User: The target is fungal nuclear transport factor 2, and the binder is a nanobody, numbered sequentially along its chain.
Target: MSVDFNTVATEFCNFYYQQFDNDRSQLGNLYREQSMLTFETSQLQGSKDIVEKLAGLPFAKVAHRISTLDAQPASPQGDILVMVTGELLIDEEQNAQRYSQVFHLIPDGSSYYVFNDIFRLNYS
Starting design: EVQLQASGGGLVQAGGSLRLSCAASRSLSDFKGMGWYRQAPGKQRELVASIYSEHFIFYPDSVKGRFAISRDNAENTVYLQMNSLKPEDTAVYYCNTRDRDDRDFWGQGTQVTVSS

Folding the sequences together gives this model.
């Protein structure tokens, strides 16, 4: 048995950002009651509060574009740590904003859920 | 240069089933993921299923438990099995994929009509 954590992380990020950009209000099944999101300075716990935060972000359209993606096992238990850097295009703005994001993925059946999610816009 | 050929639509009674097919002109491994969208008259196009791998499959609540997306890499084809169809599922269904450069490709639509 082998799970290619690089492949899983790549598939997850492509999936996550497509879902986020399409309808972020539908992301709840990716989080659990114990999941935590740090979004800039806001810290939230639980699928409901996390999705409410994301759905309430002040933009109508967003597009994520991954620049770099790194992954490694987070522990011997099969969970995966993912580090992303990339760009955000918000609404009709010409200039992308750069961001960094970390996901901690935990196996759950045939899929994974997000246990930790840390998002930061990169201002410099 | 990417061609997506959608088929399998038709007229069906409520409670019935249909299977849509989307054949791609290139290997499915060339794409990040594949999806099915639908658009009813006067409404915006909405995602009804997507597949990025065996681990990452999405359905909105409106179709969850009734629709199943799958793919056949050998045939470069993605399927949408639609069960327990309702009149509100009536729409033109489009398949979509995104390549690794984030370019979208769309098939022509296939009409699904569910009579009550």
């Amino acid at each position: 048995m082998s799970v290619d954590f690089n492949t899983v992380a790549t598939e997850f990020c492509n999936f996550y950002y497509q879902q986020f950009d399409n309808d972020r209000s539908q992301l709840g099944n990716l989080y659990r009651e114990q999941s935590m999101l740090t979004f800039e300075t806001s810290q939230l716990q639980g699928s409901k509060d996390i999705v409410e935060k994301l759905a309430g972000l002040p933009f109508a359209k967003v597009a994520h574009r991954i620049s770099t993606l790194d992954a490694q096992p987070a522990s011997p238990q099969g969970d995966i740590l993912v580090m992303v850097t990339g760009e955000l295009l918000i609404d009709e703005e010409q200039n992308a904003q750069r961001y960094s994001q970390v996901f901690h993925l935990i196996p759950d059946g045939s899929s994974y859920y997000v246990f930790n999610d840390i998002f930061r816009l990169n201002y410099s | 240069e990417v061609q997506l050929q959608a088929s399998g639509g038709g007229l069906v009674q409520a409670g019935g089933s249909l299977r849509l097919s989307c054949a791609a002109s290139r290997s499915l491994s060339d794409f990040k993921g594949m999806g099915w969208y639908r658009q009813a008259p006067g409404k915006q196009r909405e995602l009804v299923a997507s597949i990025y791998s065996e681990h990452f499959i999405f359905y909105p609540d409106s179709v969850k438990g009734r629709f199943a997306i799958s793919r056949d890499n050998a045939e470069n084809t993605v399927y949408l099995q639609m069960n327990s169809l309702k009149p509100e599922d009536t729409a033109v269904y489009y398949c979509n994929t995104r390549d690794r450069d984030d370019r979208d490709f769309w098939g022509q639509g296939t009409q699904v009509t569910v009579s009550s």
How does it sit?

Advisor: All structures and binding outcomes here are computed by a prediction model, not measured. CDR2 makes most of the contact. The binder's Phe56 nestles among the target's helical Val8, Glu11, Phe12 and Phe15 and strand residue Tyr112, while binder Tyr52 and Phe58 also cover Phe15. Binder Tyr37 and Arg98 hydrogen-bond to target Gln18.

User: What does changing the binder's Phe56 to Tyr do?

Advisor: Predicted binding is greatly reduced, and no reliable pose emerges. The added hydroxyl may fit poorly among the target's largely nonpolar Val8, Phe12, Phe15 and Tyr112.

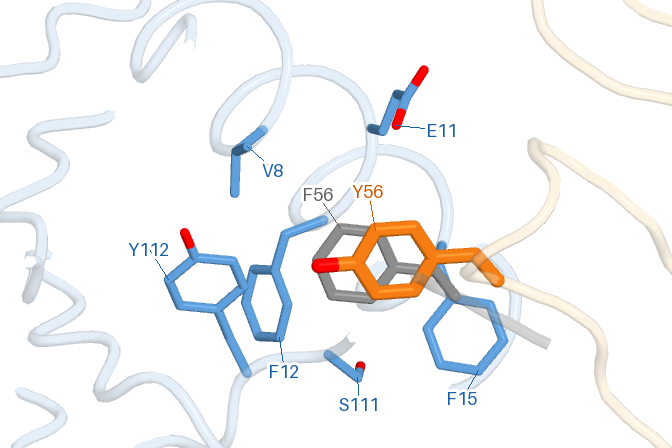
Phe56 to Tyr near target Phe12, Phe15 and Tyr112, with the old side chain gray, the new orange and target residues blue. Throughout, dashed lines are the polar contacts of just the one model drawn; the description keeps to bonds found in a majority of the models.

User: And Phe56 to Tyr with Arg98 to Lys, in CDR3?

Advisor: Computed binding again falls steeply, with no dependable pose. Arg98 donates a hydrogen bond to target Gln18, but Tyr56 is damaging alone, so the lysine's effect is unknown.

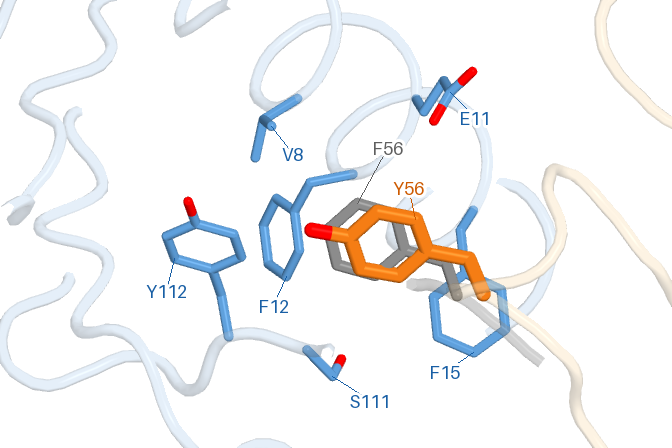
Phe56 to Tyr beside target Phe12, Phe15 and Tyr112.

User: What about Tyr52 to Ile?

Advisor: It is predicted to be damaging. Tyrosine spans target Asn14, Phe15 and Gln18, whereas isoleucine meets Glu11 and Phe15, perhaps for lack of reach. The binder shifts, gaining framework hydrogen bonds but losing those from its His55 to target Ser110 and Ser111.

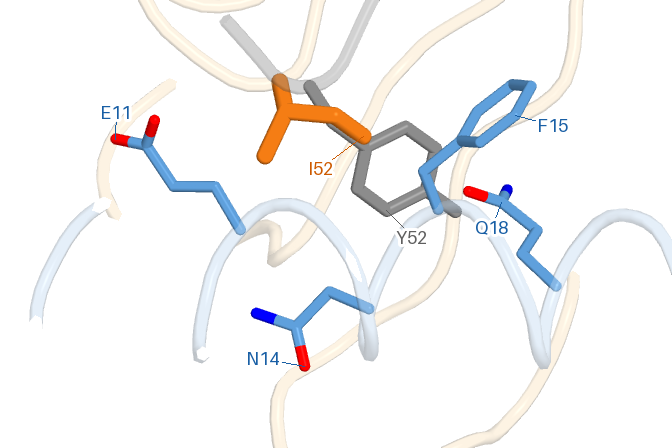
Tyr52 to Ile with target Glu11, Asn14, Phe15 and Gln18.

User: Phe56 to Gln together with Phe58 to Met?

Advisor: Predicted binding drops sharply, and the placement becomes uncertain. Both rings lie against target Phe15. A polar amide probably suits that surface badly, though neither substitution can be blamed separately.

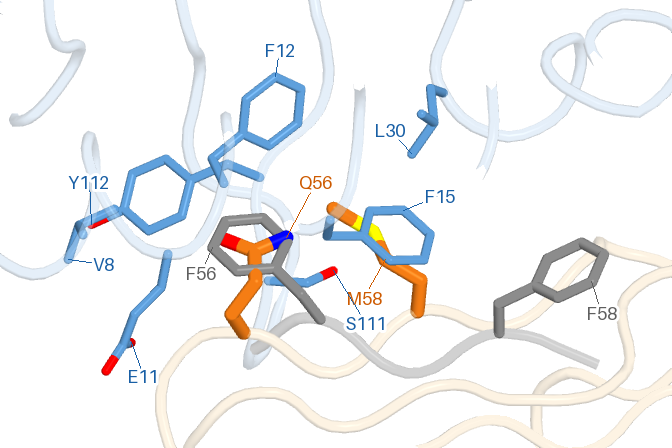
Phe56 to Gln and Phe58 to Met near target Phe12, Phe15 and Leu30.

User: How does Asp102 to Glu fare, in CDR3?

Advisor: Computed binding goes down. Both acids only graze target Arg65, so the contacts leave this unexplained.

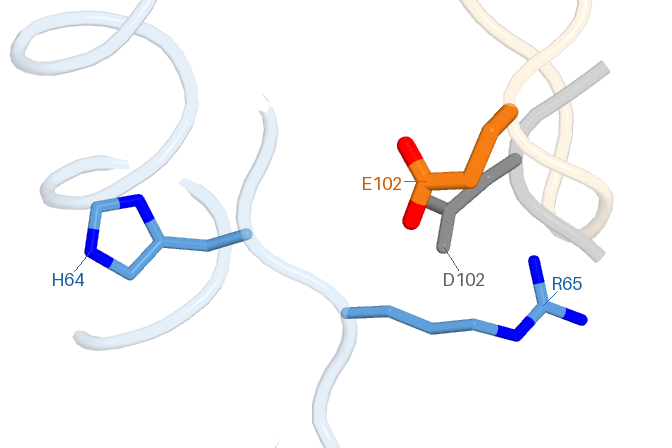
Asp102 to Glu near target His64 and Arg65.

User: And Asp102 to Leu?

Advisor: This is predicted to be very damaging, leaving no trustworthy pose. A faint contact with target Arg65 hardly accounts for that; aspartate may instead help shape the binder's loop.

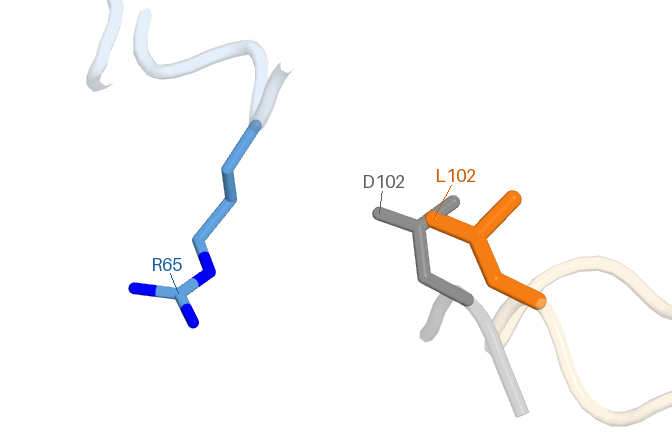
Asp102 to Leu near target Arg65.

User: Suppose we change Phe56 to Tyr and Phe58 to Tyr?

Advisor: Predicted binding is far lower, without a settled pose. Both rings beside target Phe15 gain hydroxyls, but Tyr56 alone does similar harm, so Tyr58 cannot be judged.

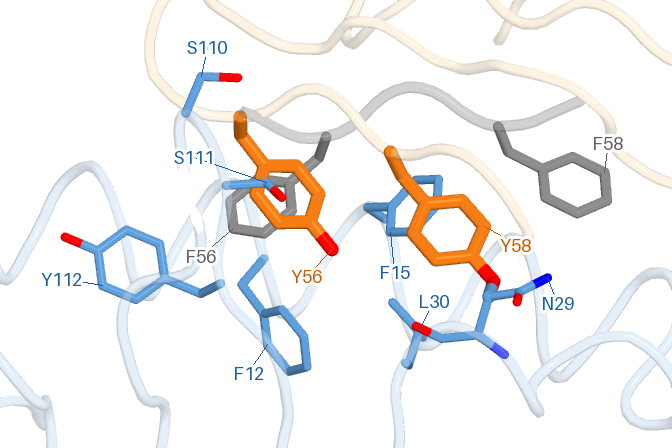
Phe56 to Tyr and Phe58 to Tyr near target Phe12, Phe15 and Leu30.

User: Tyr52 to Asp?

Advisor: Computed binding plunges, and the binder cannot be placed reliably. A short acid likely covers target Phe15 poorly and may be repelled by nearby Glu11.

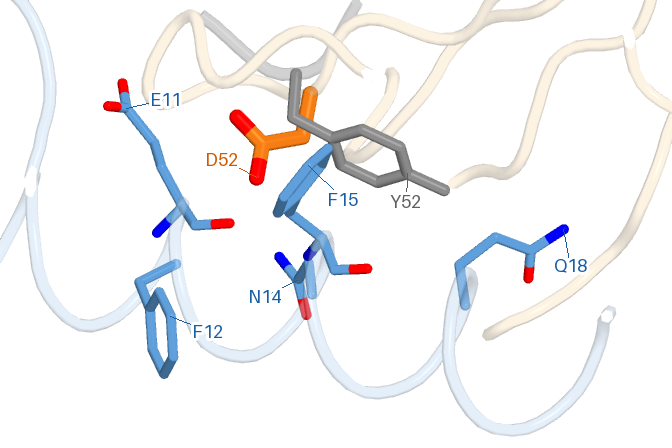
Tyr52 to Asp, laid onto the earlier pose, with target Glu11, Phe15 and Gln18.

User: What about Ser53 to Gly, in CDR2, with Asp101 to Glu, in CDR3?

Advisor: Predicted binding is improved, and this design becomes the incumbent. Glycine gives up serine's hydrogen bond to target Glu11, while neither acid at 101 makes lasting contact. The binder shifts: its framework Tyr37 bonds to target Gln19, Arg45's backbone bonds to Gln26, and Leu47 meets Phe15, though His55 loses its bonds to Ser110 and Ser111. Glycine may let the loop resettle, but the substitutions cannot be credited separately.

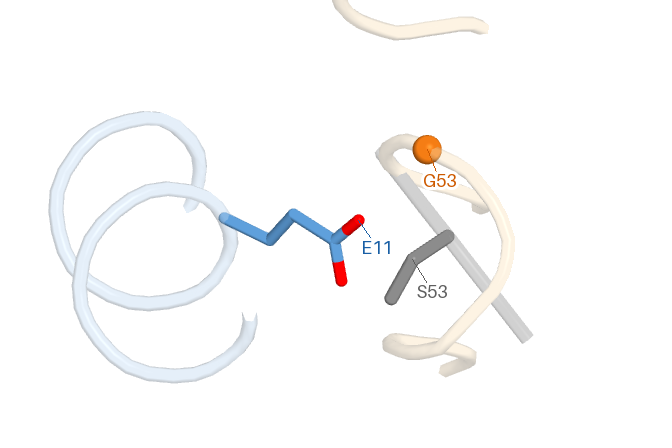
Ser53 to Gly beside target Glu11.

User: On that incumbent, what does Tyr52 to Asn do?

Advisor: Computed binding goes down. Tyrosine now lies along target Glu11, Asn14, Phe15 and Gln18, hydrogen-bonding to the last. Asparagine keeps only Glu11 and Phe15, and seems too short and polar for this stretch.

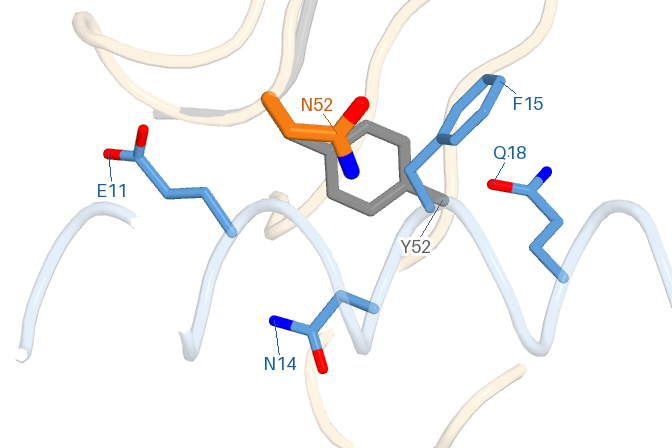
Tyr52 to Asn with target Glu11, Asn14, Phe15 and Gln18.

User: Gly53 to Lys?

Advisor: Predicted binding is severely reduced, with no credible pose. Lysine could in principle pair with target Glu11, which glycine just brushes, but the loop may need a small residue here.

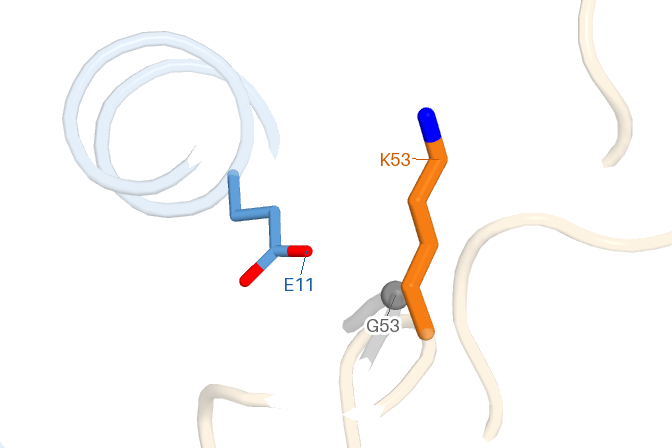
Gly53 to Lys beside target Glu11.

User: How about Asp104 to Pro, in CDR3?

Advisor: The substitution is predicted to be highly damaging. Aspartate hydrogen-bonds to target Gln18, whereas proline makes no stable contact. The framework's holds on target Gln19, Gln26 and Phe15 also go, suggesting the aspartate steadies the pose.

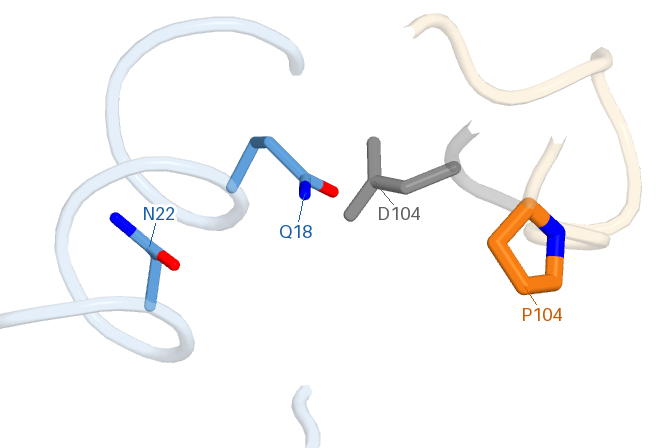
Asp104 to Pro near target Gln18 and Asn22.

User: His55 to Trp, in CDR2?

Advisor: Computed binding falls a long way. Histidine rests against target Thr7, Val8 and Glu11, bonding to Glu11 through side chain and backbone. Tryptophan lies against Val3 and Val8 without those bonds, perhaps displaced by its bulk.

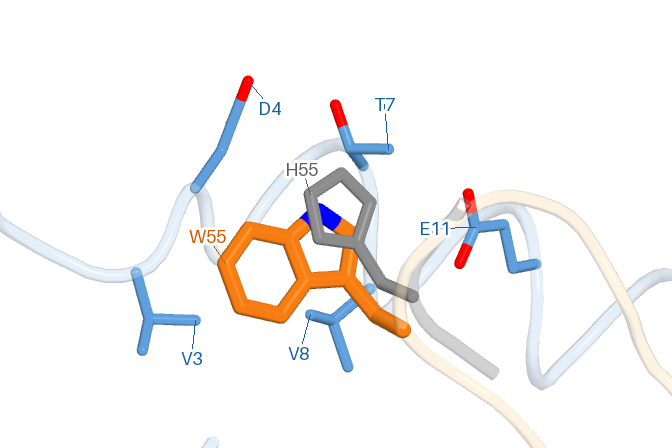
His55 to Trp with target Val3, Thr7, Val8 and Glu11.

User: And His55 to Tyr?

Advisor: Predicted binding is again much reduced. Tyrosine keeps histidine's packing and backbone bond, but not its side-chain bond to target Glu11. Both larger rings lose that bond, and binder Tyr37's bond to Gln19, so these probably matter.

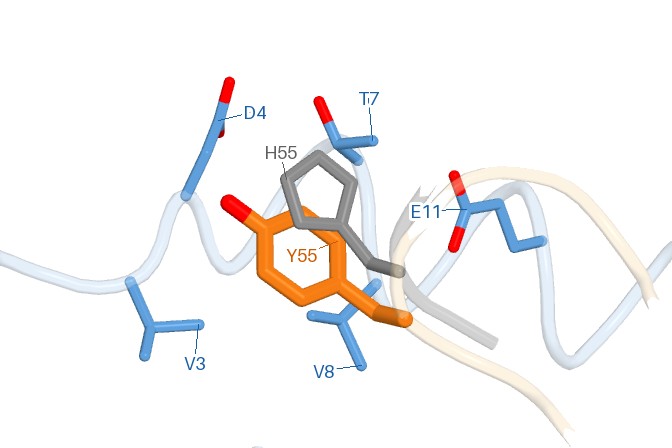
His55 to Tyr with target Thr7, Val8 and Glu11.

User: What happens with Tyr52 to Met?

Advisor: Computed binding goes up, making this the incumbent. Methionine lets go of target Gln18 but keeps Glu11, Phe15 and Asn14, the last of which isoleucine and asparagine miss. A long, flexible, nonpolar chain seems to follow the helix well.

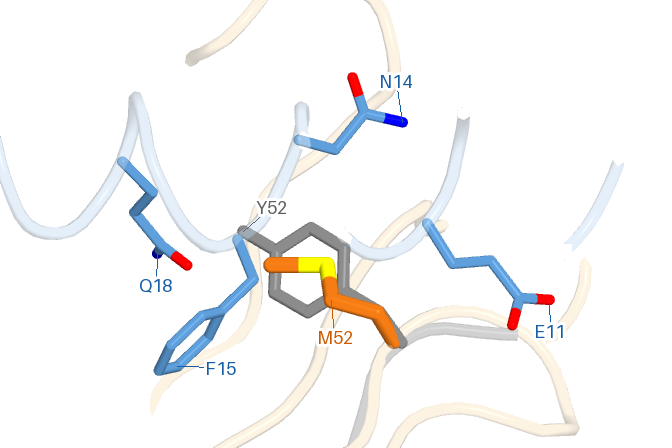
Tyr52 to Met with target Glu11, Asn14, Phe15 and Gln18.

User: With Met52 in place, Asp104 to Asn?

Advisor: Predicted binding is greatly reduced. The neutral amide bonds to target Asn22 instead of Gln18, and the binder loses contacts with target Asn29, Leu30 and Ser111. The acid's bond to Gln18 appears hard to replace.

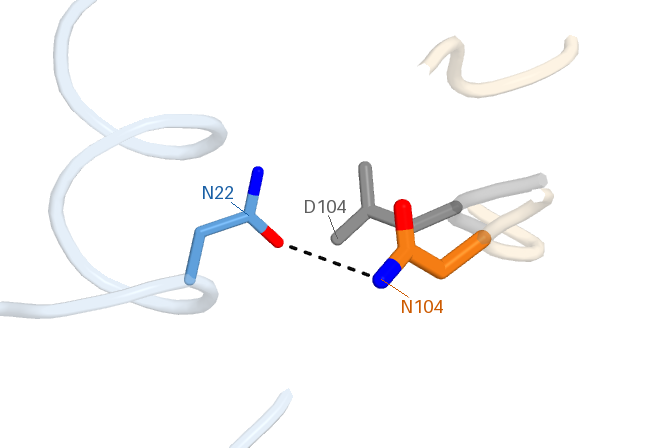
Asp104 to Asn near target Asn22, with the old binder laid onto the new pose.

User: Phe56 to Ile?

Advisor: It is predicted to be advantageous, and the design becomes the incumbent. Isoleucine keeps target Glu11, Phe12, Ser111 and Tyr112, giving up Phe15 and a backbone bond to Glu11. Binder Ile57's backbone gains a bond to target Ser110 and loses its bond to Ser111. Unlike tyrosine or glutamine, this side chain is wholly nonpolar, and its compactness may let the loop sit better.

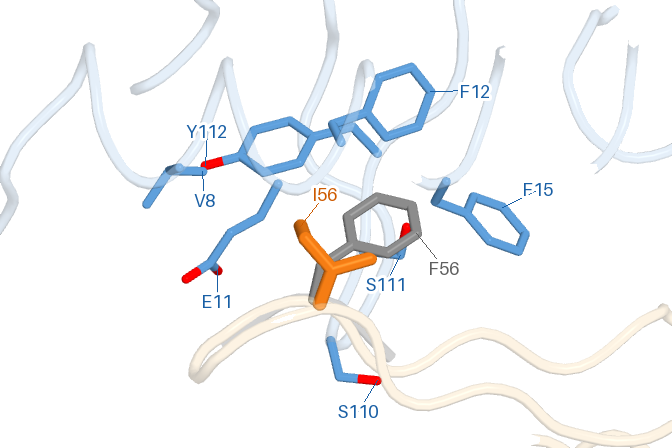
Phe56 to Ile with target Glu11, Phe12, Ser111 and Tyr112.

User: And Asp104 to Tyr?

Advisor: Computed binding drops heavily. The ring leans on target Gln18 without hydrogen-bonding to it, and binder Asp61 loses its backbone bond to Asn29. Packing apparently cannot substitute for the acid's bond.

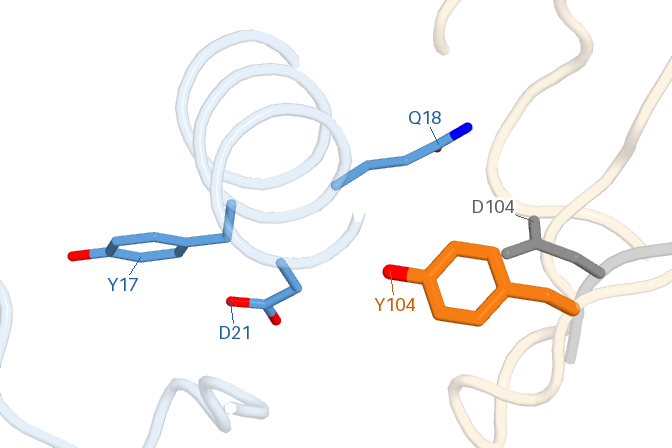
Asp104 to Tyr near target Tyr17, Gln18 and Asp21.

User: Which design is best overall, and what does this target want?

Advisor: The best carries Tyr52 to Met, Ser53 to Gly, Phe56 to Ile and Asp101 to Glu. Its predicted binding is far better than the starting design's, with a confidently modelled interface.
Final design: EVQLQASGGGLVQAGGSLRLSCAASRSLSDFKGMGWYRQAPGKQRELVASIMGEHIIFYPDSVKGRFAISRDNAENTVYLQMNSLKPEDTAVYYCNTRDREDRDFWGQGTQVTVSS

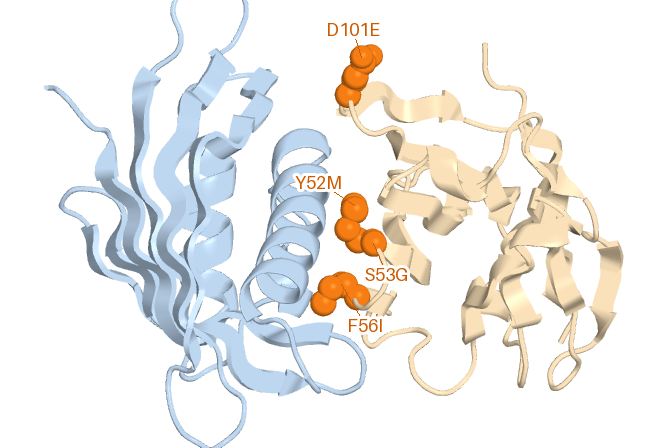
The final complex, target pale blue and binder pale orange, with side chains that differ from the start as orange spheres.

The predictions favor nonpolar cover for the target's Phe12 and Phe15: a compact hydrophobe at binder position 56, a long flexible one at 52, and support from Phe58 and Leu47. Around that patch they favor precise polar partners, with binder His55 bonding to target Glu11, Asp104 to Gln18, Tyr37 to Gln19 and Ile57's backbone to Ser110. Position 53 appears best kept small, though glycine is only tested alongside Glu101.

They disfavor polar groups at 56, short or branched side chains at 52, lysine at 53, larger rings at 55, and every tested replacement of Asp104 or Asp102, even though Asp102 has almost no contact with the target.